Student: The target is the copper chaperone CopZ from Cyanobacteriota.

Target sequence: MSETSRLQLENMMCEFCAETIERAVQSLPGVSKCEVDMATKQVTIQHNSERVNLERIQQALAKVGYKSQPLTSTLP

Starting binder sequence: SDAIERLIDDVERVAKGASDELREPLDEMIDVLEDVRGEPDAERAAQRASHRLAEPAARAARAAPDDPAVRRVIRRAASAIVAVLDS

Co-folded model of the target and the binder:
Amino acid sequence: MSETSRLQLENMMCEFCAETIERAVQSLPGVSKCEVDMATKQVTIQHNSERVNLERIQQALAKVGYKSQPLTSTLP
Amino acid sequence: SDAIERLIDDVERVAKGASDELREPLDEMIDVLEDVRGEPDAERAAQRASHRLAEPAARAARAAPDDPAVRRVIRRAASAIVAVLDS
């Protein structure tokens, strides 16, 4: 099942940070798209929830030093 | 560990030709990477590098915002951190 999830990051955001986040998340099986918004510090992930859930994505980010909190969905 | 050593070499090459304003943050990145290279735990190494590189990388990007060599070093630093976890 494809799902779009959003995470709020707590750390300062820079180009290096965004690159690191994208690479760490994109490396997970089941992630199809990862977008980082540097201005809001929000990460948007399209993923197959049967292969990788949001908790697993948060763990991958923690391994590279980024703490995150799930956002309440804001439907487009 | 080889990913960090290669990154140090890349950063040193860019720093060698850089103005003082750019060289300072690049030298700080090298110092961080040399310190992290001694970290035996891959996860701690990745977390320390990620945390400590952010400020000097941002300063380097501000010092040379359109320099493709600097942007390449930043992207390679991000790749190296993720690669450390795969070792």

All structures and outcomes here are computed predictions, not laboratory measurements.

Is the binder variant with p.Ile81Val and p.Asp86Asn an improvement over the starting design?

Tutor: Yes, a predicted improvement, and it becomes the working design. In binder helix 4, Val81 is one carbon smaller than isoleucine but still rests against the target's Phe16 and Val64, and binder Ala78 now reaches that phenylalanine too. Position 86 has no stable contact before or after. The smaller side chain may let the helix settle closer, though the two changes cannot be judged separately.

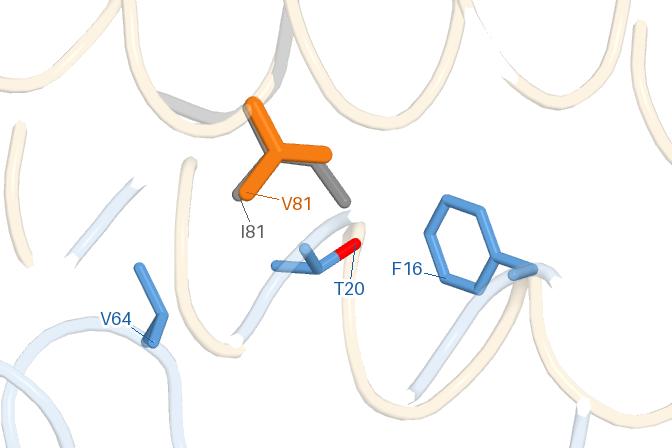
The p.Ile81Val change beside target Phe16, Thr20 and Val64, with the old side chain gray, the new one orange and target residues blue. Throughout, dashed lines are the polar contacts of just the one model drawn; the description keeps to bonds found in a majority of the models.

Student: What's the verdict on p.Glu43Arg with p.Arg75Met?

Tutor: Unfavourable, with far weaker predicted binding. In the working design, Glu43 in helix 3 lies against target Lys63, and Arg75 in helix 4 against target Glu19. The variant cannot be placed reliably on the target, so its contacts are unknown. Both changes remove a pairing of opposite charges, which could explain the loss.

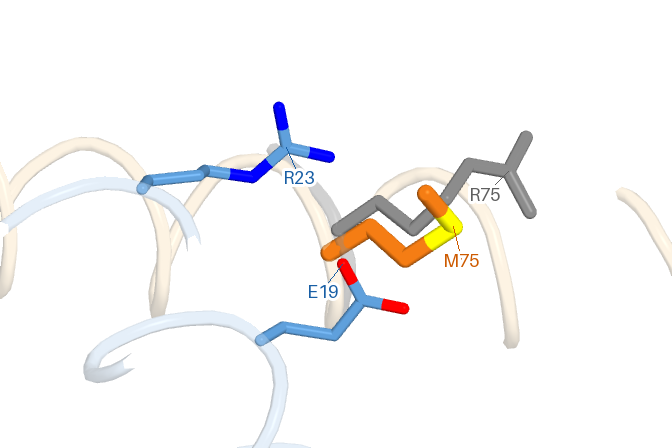
The p.Arg75Met change near target Glu19 and Arg23, with the variant laid onto the working design's pose.

Student: Can you tell me whether p.Glu43Asp with p.Ala54Leu improves or worsens binding?

Tutor: It greatly worsens predicted binding, and no dependable arrangement of the complex emerges. Aspartate keeps the charge at binder position 43 but has less reach toward target Lys63. Ala54, in helix 3, only grazes target Cys14, Phe16 and Cys17, so leucine may crowd that spot. Either change could contribute.

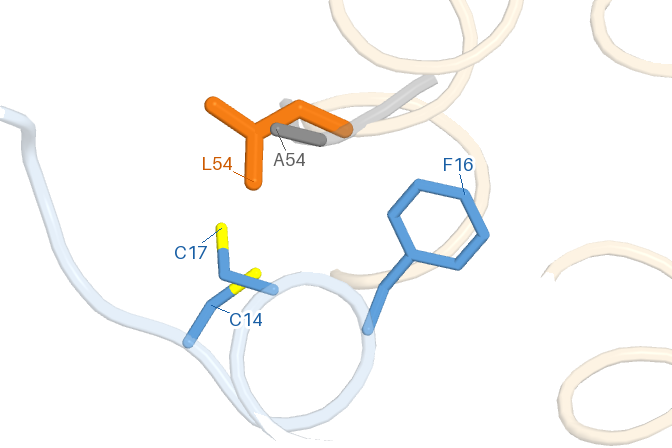
The p.Ala54Leu change beside target Cys14, Phe16 and Cys17.

Student: Is p.Gln47Asp an improvement over the working design?

Tutor: No, it's predicted to be a large step backward. Gln47, in binder helix 3, hydrogen-bonds to the backbone of target Ala62 and leans on target Lys63 and Val64. With aspartate, the binder's placement becomes uncertain. Aspartate is shorter and lacks the amide that lets glutamine donate a hydrogen bond, so it probably cannot keep that backbone link.

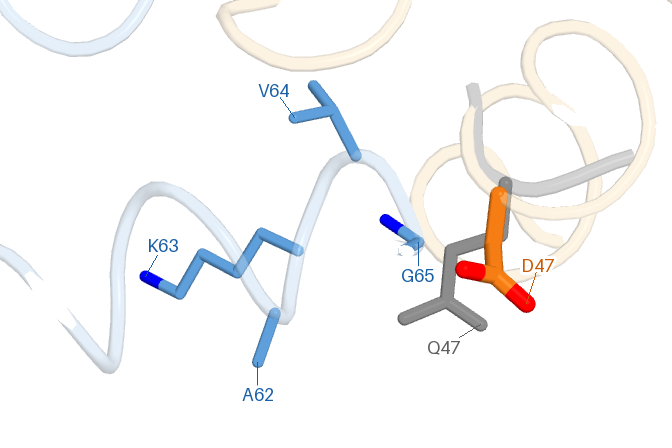
The p.Gln47Asp change near target Ala62, Lys63, Val64 and Gly65, overlaid on the working design's pose.

Student: What's the verdict on p.Ala61Gly with p.Ala78Thr?

Tutor: Unfavourable: binding is expected to be much weaker, and there is no trustworthy model of the complex. Binder Ala61, in helix 3, just brushes target Glu15, while Ala78 nestles against target Phe16, Glu19 and Thr20. Threonine's branched side chain may not fit there, and glycine tends to loosen a helix, so both are suspects.

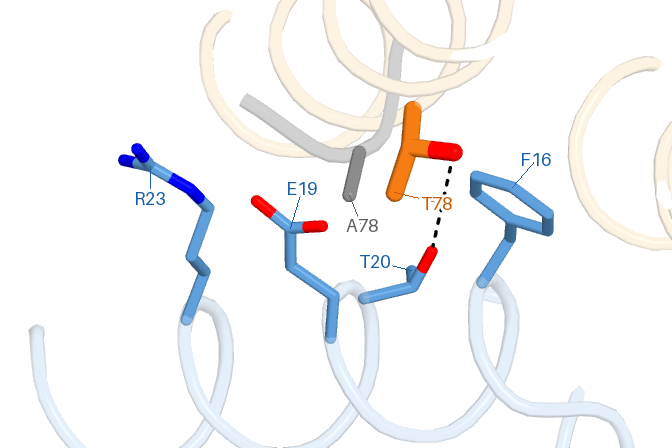
The p.Ala78Thr change beside target Phe16, Glu19, Thr20 and Arg23.

Student: Does p.Ala46Asp improve or worsen binding?

Tutor: It worsens it sharply in the prediction. Ala46, in binder helix 3, makes only glancing contact with target Lys63, and the variant finds no convincing position on the target. An acid near a lysine might look attractive, but a charge partly shielded from water is costly unless it pairs well, which may be the trouble here.

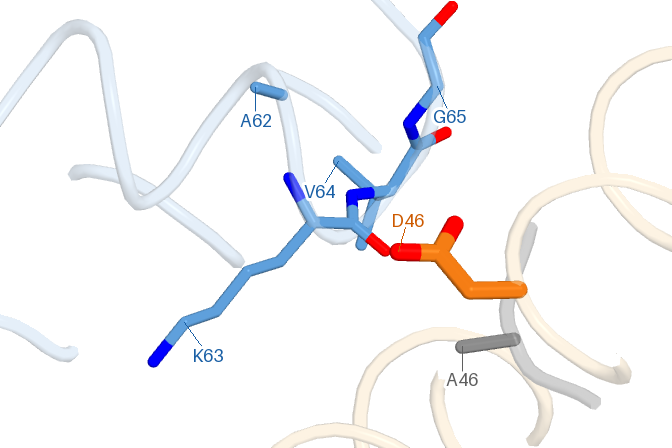
The p.Ala46Asp change near target Ala62, Lys63, Val64 and Gly65, overlaid on the working design's pose.

Student: Is p.Leu85Ala an improvement over the working design?

Tutor: Yes, a large predicted improvement, and it is carried forward. Leu85, in binder helix 4, touches target Lys63 and Val64, whereas alanine touches only the lysine. Binder Arg75 also loses its contact with target Glu19. Lost contacts don't themselves explain a gain, but leucine may be too bulky for the helix to sit comfortably.

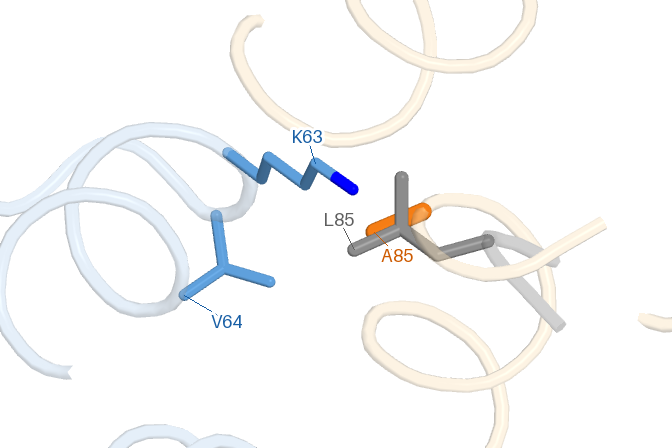
The p.Leu85Ala change beside target Lys63 and Val64.

Student: What's the verdict on p.Ala57Leu with p.Ala77Phe?

Tutor: Unfavourable, with far weaker computed binding. Binder Ala57 in helix 3 and Ala77 in helix 4 both meet target Phe16, and so do their larger replacements. The alanines probably leave a hollow for that ring between the helices. Extra hydrophobic bulk could fill the space it needs, though the cost can't be assigned to either change alone.

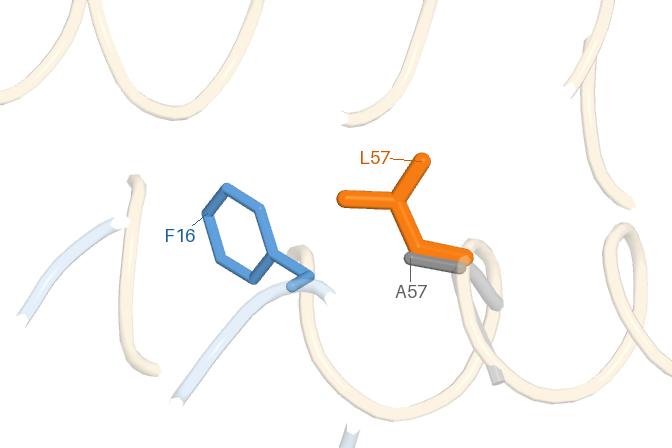
The p.Ala57Leu change beside target Phe16.

Student: Can you tell me whether p.Gly17Thr with p.Arg75Lys improves or worsens binding?

Tutor: Neither; the prediction looks neutral, so the working design stays as it is. Binder position 17, in helix 1, has no lasting target contact in either form. Lys75 gains a salt bridge to target Glu19 but, like the arginine, sits near the positive charge of target Arg23. Surface salt bridges often add little, because water competes for both partners.

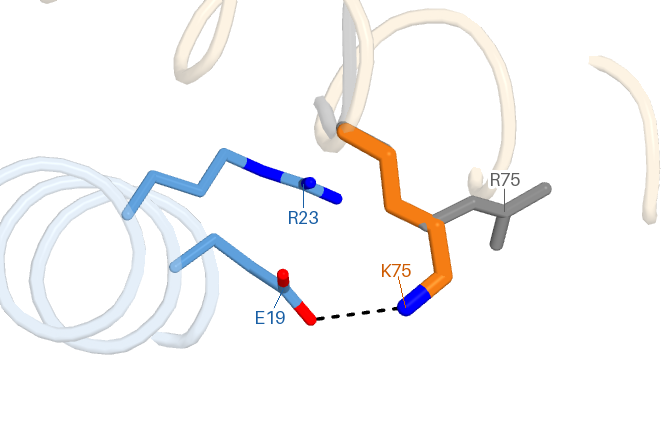
The p.Arg75Lys change beside target Glu19 and Arg23.

Student: Is the variant with p.Ala63Ile and p.Ala77Ser an improvement?

Tutor: Yes, predicted binding improves, and both changes join the working design. Binder position 63, in helix 3, makes no consistent contact with the target before or after. Ser77 lies against target Phe16 as alanine does, suggesting that a small polar side chain is acceptable beside the ring. The contacts don't reveal which change helps, or why.

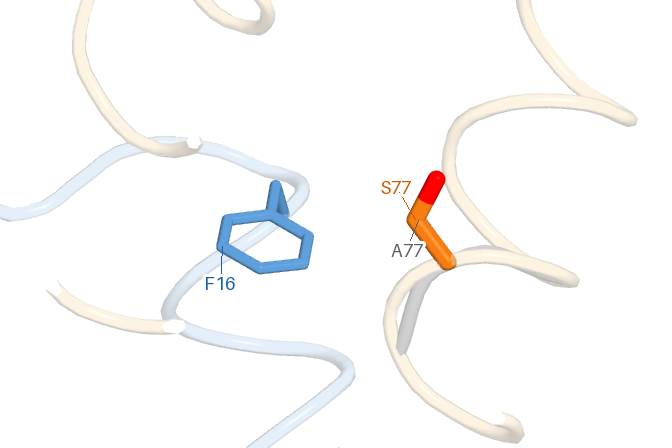
The p.Ala77Ser change beside target Phe16.

Student: What's the verdict on p.Glu55Val?

Tutor: Neutral. Modelled binding is about the same, and the change is not kept. Glu55, in binder helix 3, only skims target Met12, and valine has no persistent contact. The position seems too peripheral for its charge to matter much.

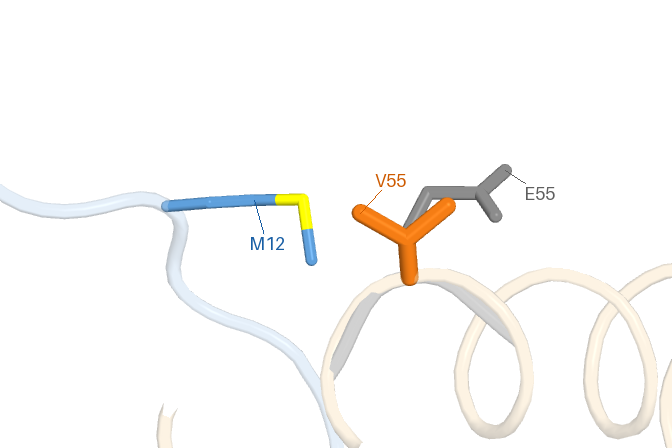
The p.Glu55Val change near target Met12.

Student: Does p.Ser50Leu with p.Ile74Leu improve or worsen binding?

Tutor: It worsens predicted binding considerably. Ser50, in binder helix 3, hydrogen-bonds to the backbone of target Val64. Leucine gives up that bond and presses against target Phe16, Cys17, Thr20, Val64 and Tyr66, while binder Gln47 and Ala54 also gain contacts. In helix 4, however, Leu74 hardly reaches target Glu15 and Phe16, where isoleucine sits snugly. Bulk at 50 may shift the binder, or the altered shape at 74 may loosen its hold. Added contacts need not mean a better fit.

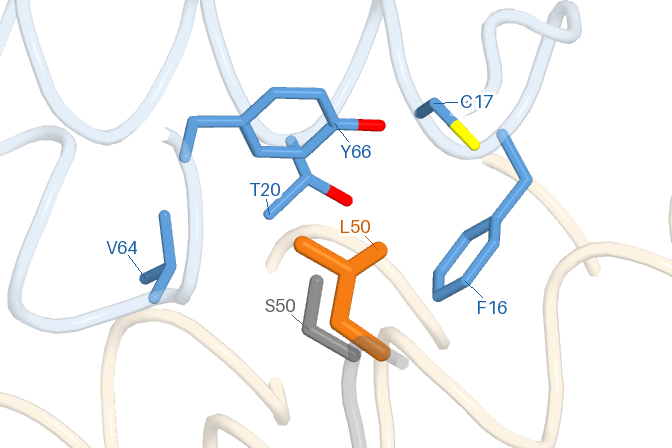
The p.Ser50Leu change beside target Phe16, Cys17, Thr20, Val64 and Tyr66.

Student: Is p.Glu43Lys with p.Val81Leu an improvement over the working design?

Tutor: No, it's a big step backward in the prediction, leaving the binding arrangement unresolved. Lys43 would put a positive charge where Glu43 meets target Lys63. Binder Val81 fits against target Phe16, Thr20 and Val64, and leucine is longer and branches differently. Repulsion, crowding or both could be responsible.

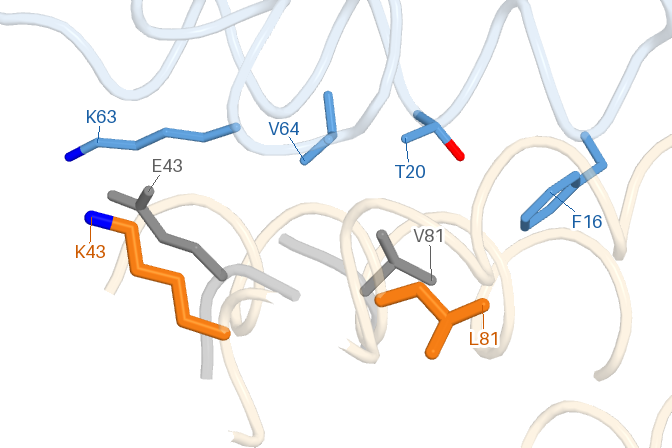
The p.Val81Leu and p.Glu43Lys changes near target Phe16, Thr20, Lys63 and Val64, overlaid on the working design's pose.

Student: What's the verdict on p.Ala54Leu by itself?

Tutor: Unfavourable, with weaker predicted binding. Binder Ala54 lightly touches target Met12, Cys14, Phe16 and Cys17. Leucine makes fuller contact with the methionine and both cysteines, and binder Ala58 now meets target Cys14. Those gains don't explain the decline, but with this change isolated, it seems that this part of the target prefers a small neighbour.

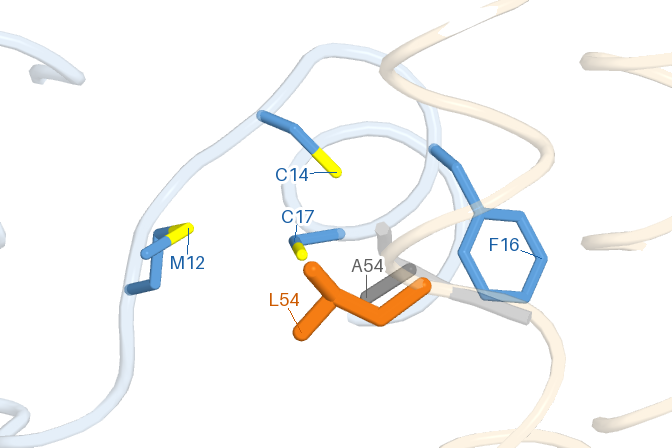
The p.Ala54Leu change beside target Met12, Cys14, Phe16 and Cys17.

Student: Can you tell me whether p.Asp9Glu with p.Val82Thr improves or worsens binding?

Tutor: It is predicted to worsen it. Val82, in binder helix 4, rests on target Arg23 and Ala24. Threonine keeps only the arginine contact, and binder Ser79 now lies against that arginine too. Swapping a methyl group for a hydroxyl plausibly spoils a small hydrophobic contact. Binder position 9, in helix 1, has no regular contact either way, though its change can't be ruled out.

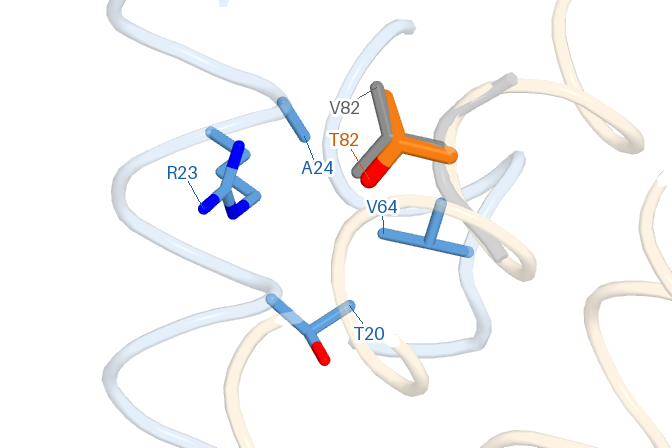
The p.Val82Thr change beside target Thr20, Arg23, Ala24 and Val64.

Student: Is the variant with p.Ser50Ala and p.Ala57Ser an improvement?

Tutor: No, its computed binding is on par, so neither change is kept. Binder Ala50 loses the hydrogen bond to target Val64 and only brushes that residue and target Phe16 and Tyr66. Ser57 trades alanine's firm contact with target Phe16 for a light touch on the ring and on target Cys14. Binder Gln47 gains contact with target Val64. Unless these effects offset each other, small size at 50 may matter more than the hydrogen bond.

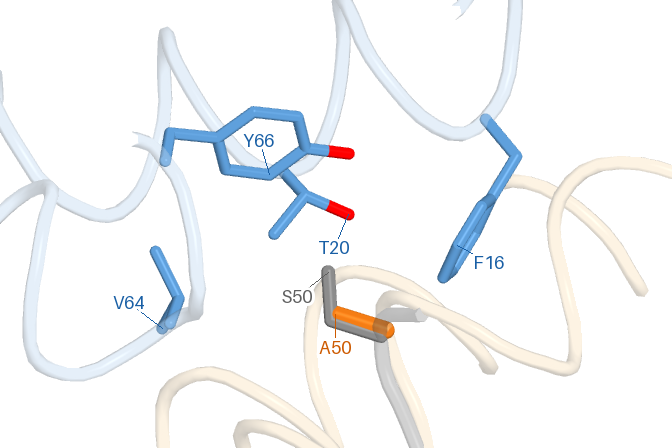
The p.Ser50Ala change beside target Phe16, Thr20, Val64 and Tyr66.

Student: What's the verdict on p.Ala61Arg with p.Ala78Leu?

Tutor: Unfavourable, with much weaker binding expected. Binder position 61 goes from grazing target Glu15 to a salt bridge with target Glu19, and Leu78 adds target Arg23 to alanine's contacts. But binder Ser77 and Val81 both come away from target Phe16, and binder Ile74 from target Glu15. Leucine may wedge helix 4 off the surface, although the new arginine could share the blame.

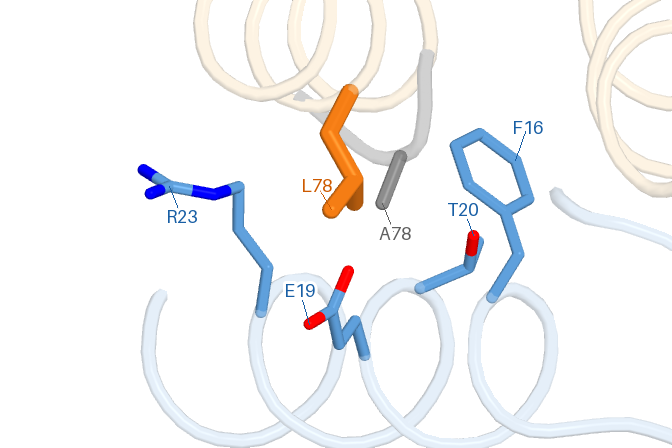
The p.Ala78Leu change beside target Phe16, Glu19, Thr20 and Arg23.

Student: Does p.Ala78Ile with p.Ala85Asp improve or worsen binding?

Tutor: It worsens predicted binding severely, with no reliable placement from which to read new contacts. Isoleucine adds branched bulk where binder Ala78 meets target Phe16, Glu19 and Thr20. Aspartate adds charge where binder Ala85 meets target Lys63. Crowding at 78 would fit the other variants there, but each includes a second change.

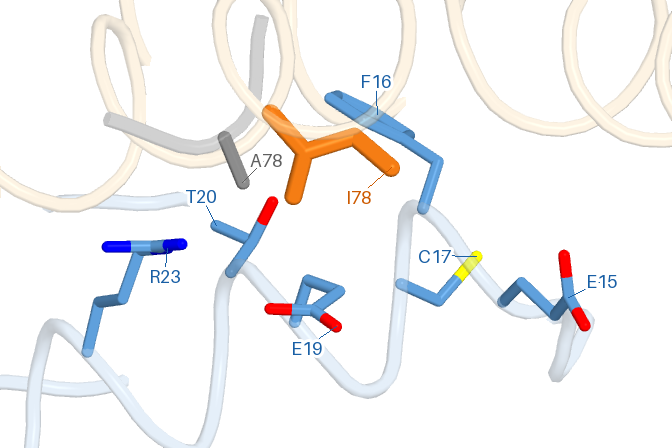
The p.Ala78Ile change near target Phe16, Glu19, Thr20 and Arg23, overlaid on the working design's pose.

Student: Which design comes out best overall?

Tutor: The working design carrying p.Ala63Ile, p.Ala77Ser, p.Ile81Val, p.Leu85Ala and p.Asp86Asn. It is predicted to bind far better than the start, and its interface is modelled with confidence.

Its sequence: SDAIERLIDDVERVAKGASDELREPLDEMIDVLEDVRGEPDAERAAQRASHRLAEPAARAARIAPDDPAVRRVIRRSASAVVAVANS

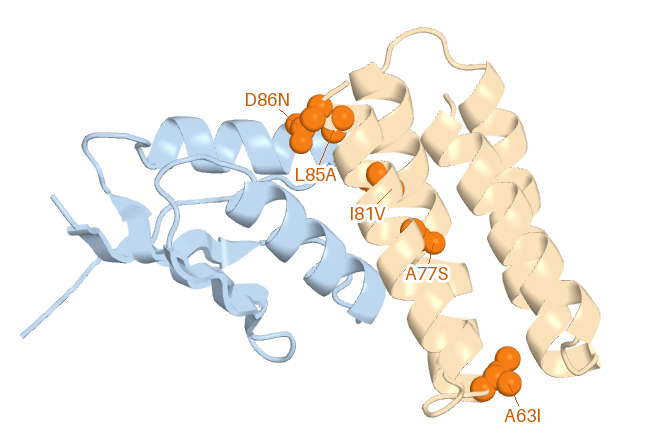
The whole final complex, with the target pale blue, the binder pale orange and side chains that differ from the start as orange spheres.

Student: So what does this target want from a binder?

Tutor: The predictions favour room for target Phe16 between binder helices 3 and 4. The binder lines that space with hydrophobic Leu53, Ile74 and Val81 and with small residues at 57, 77 and 78. Serine is acceptable at 57 and 77, while every variant replacing Ala78 fares far worse. Further along helix 4, Ser79 hydrogen-bonds to target Arg23, nonpolar Val82 covers target Arg23 and Ala24, and alanine is strongly preferred to leucine at 85.

On helix 3, the predictions favour Gln47 for its hydrogen bond to the backbone of target Ala62, small residues at 50 and 54, and probably Glu43 beside target Lys63, though that position only ever changes alongside another.

They argue against aspartate at binder positions 46 and 47, leucine at 54 and, less certainly, a positive charge at 43 or bulky side chains at 50, 57, 77 and 78. On this surface, a close fit of small side chains is expected to serve better than added bulk or an extra salt bridge.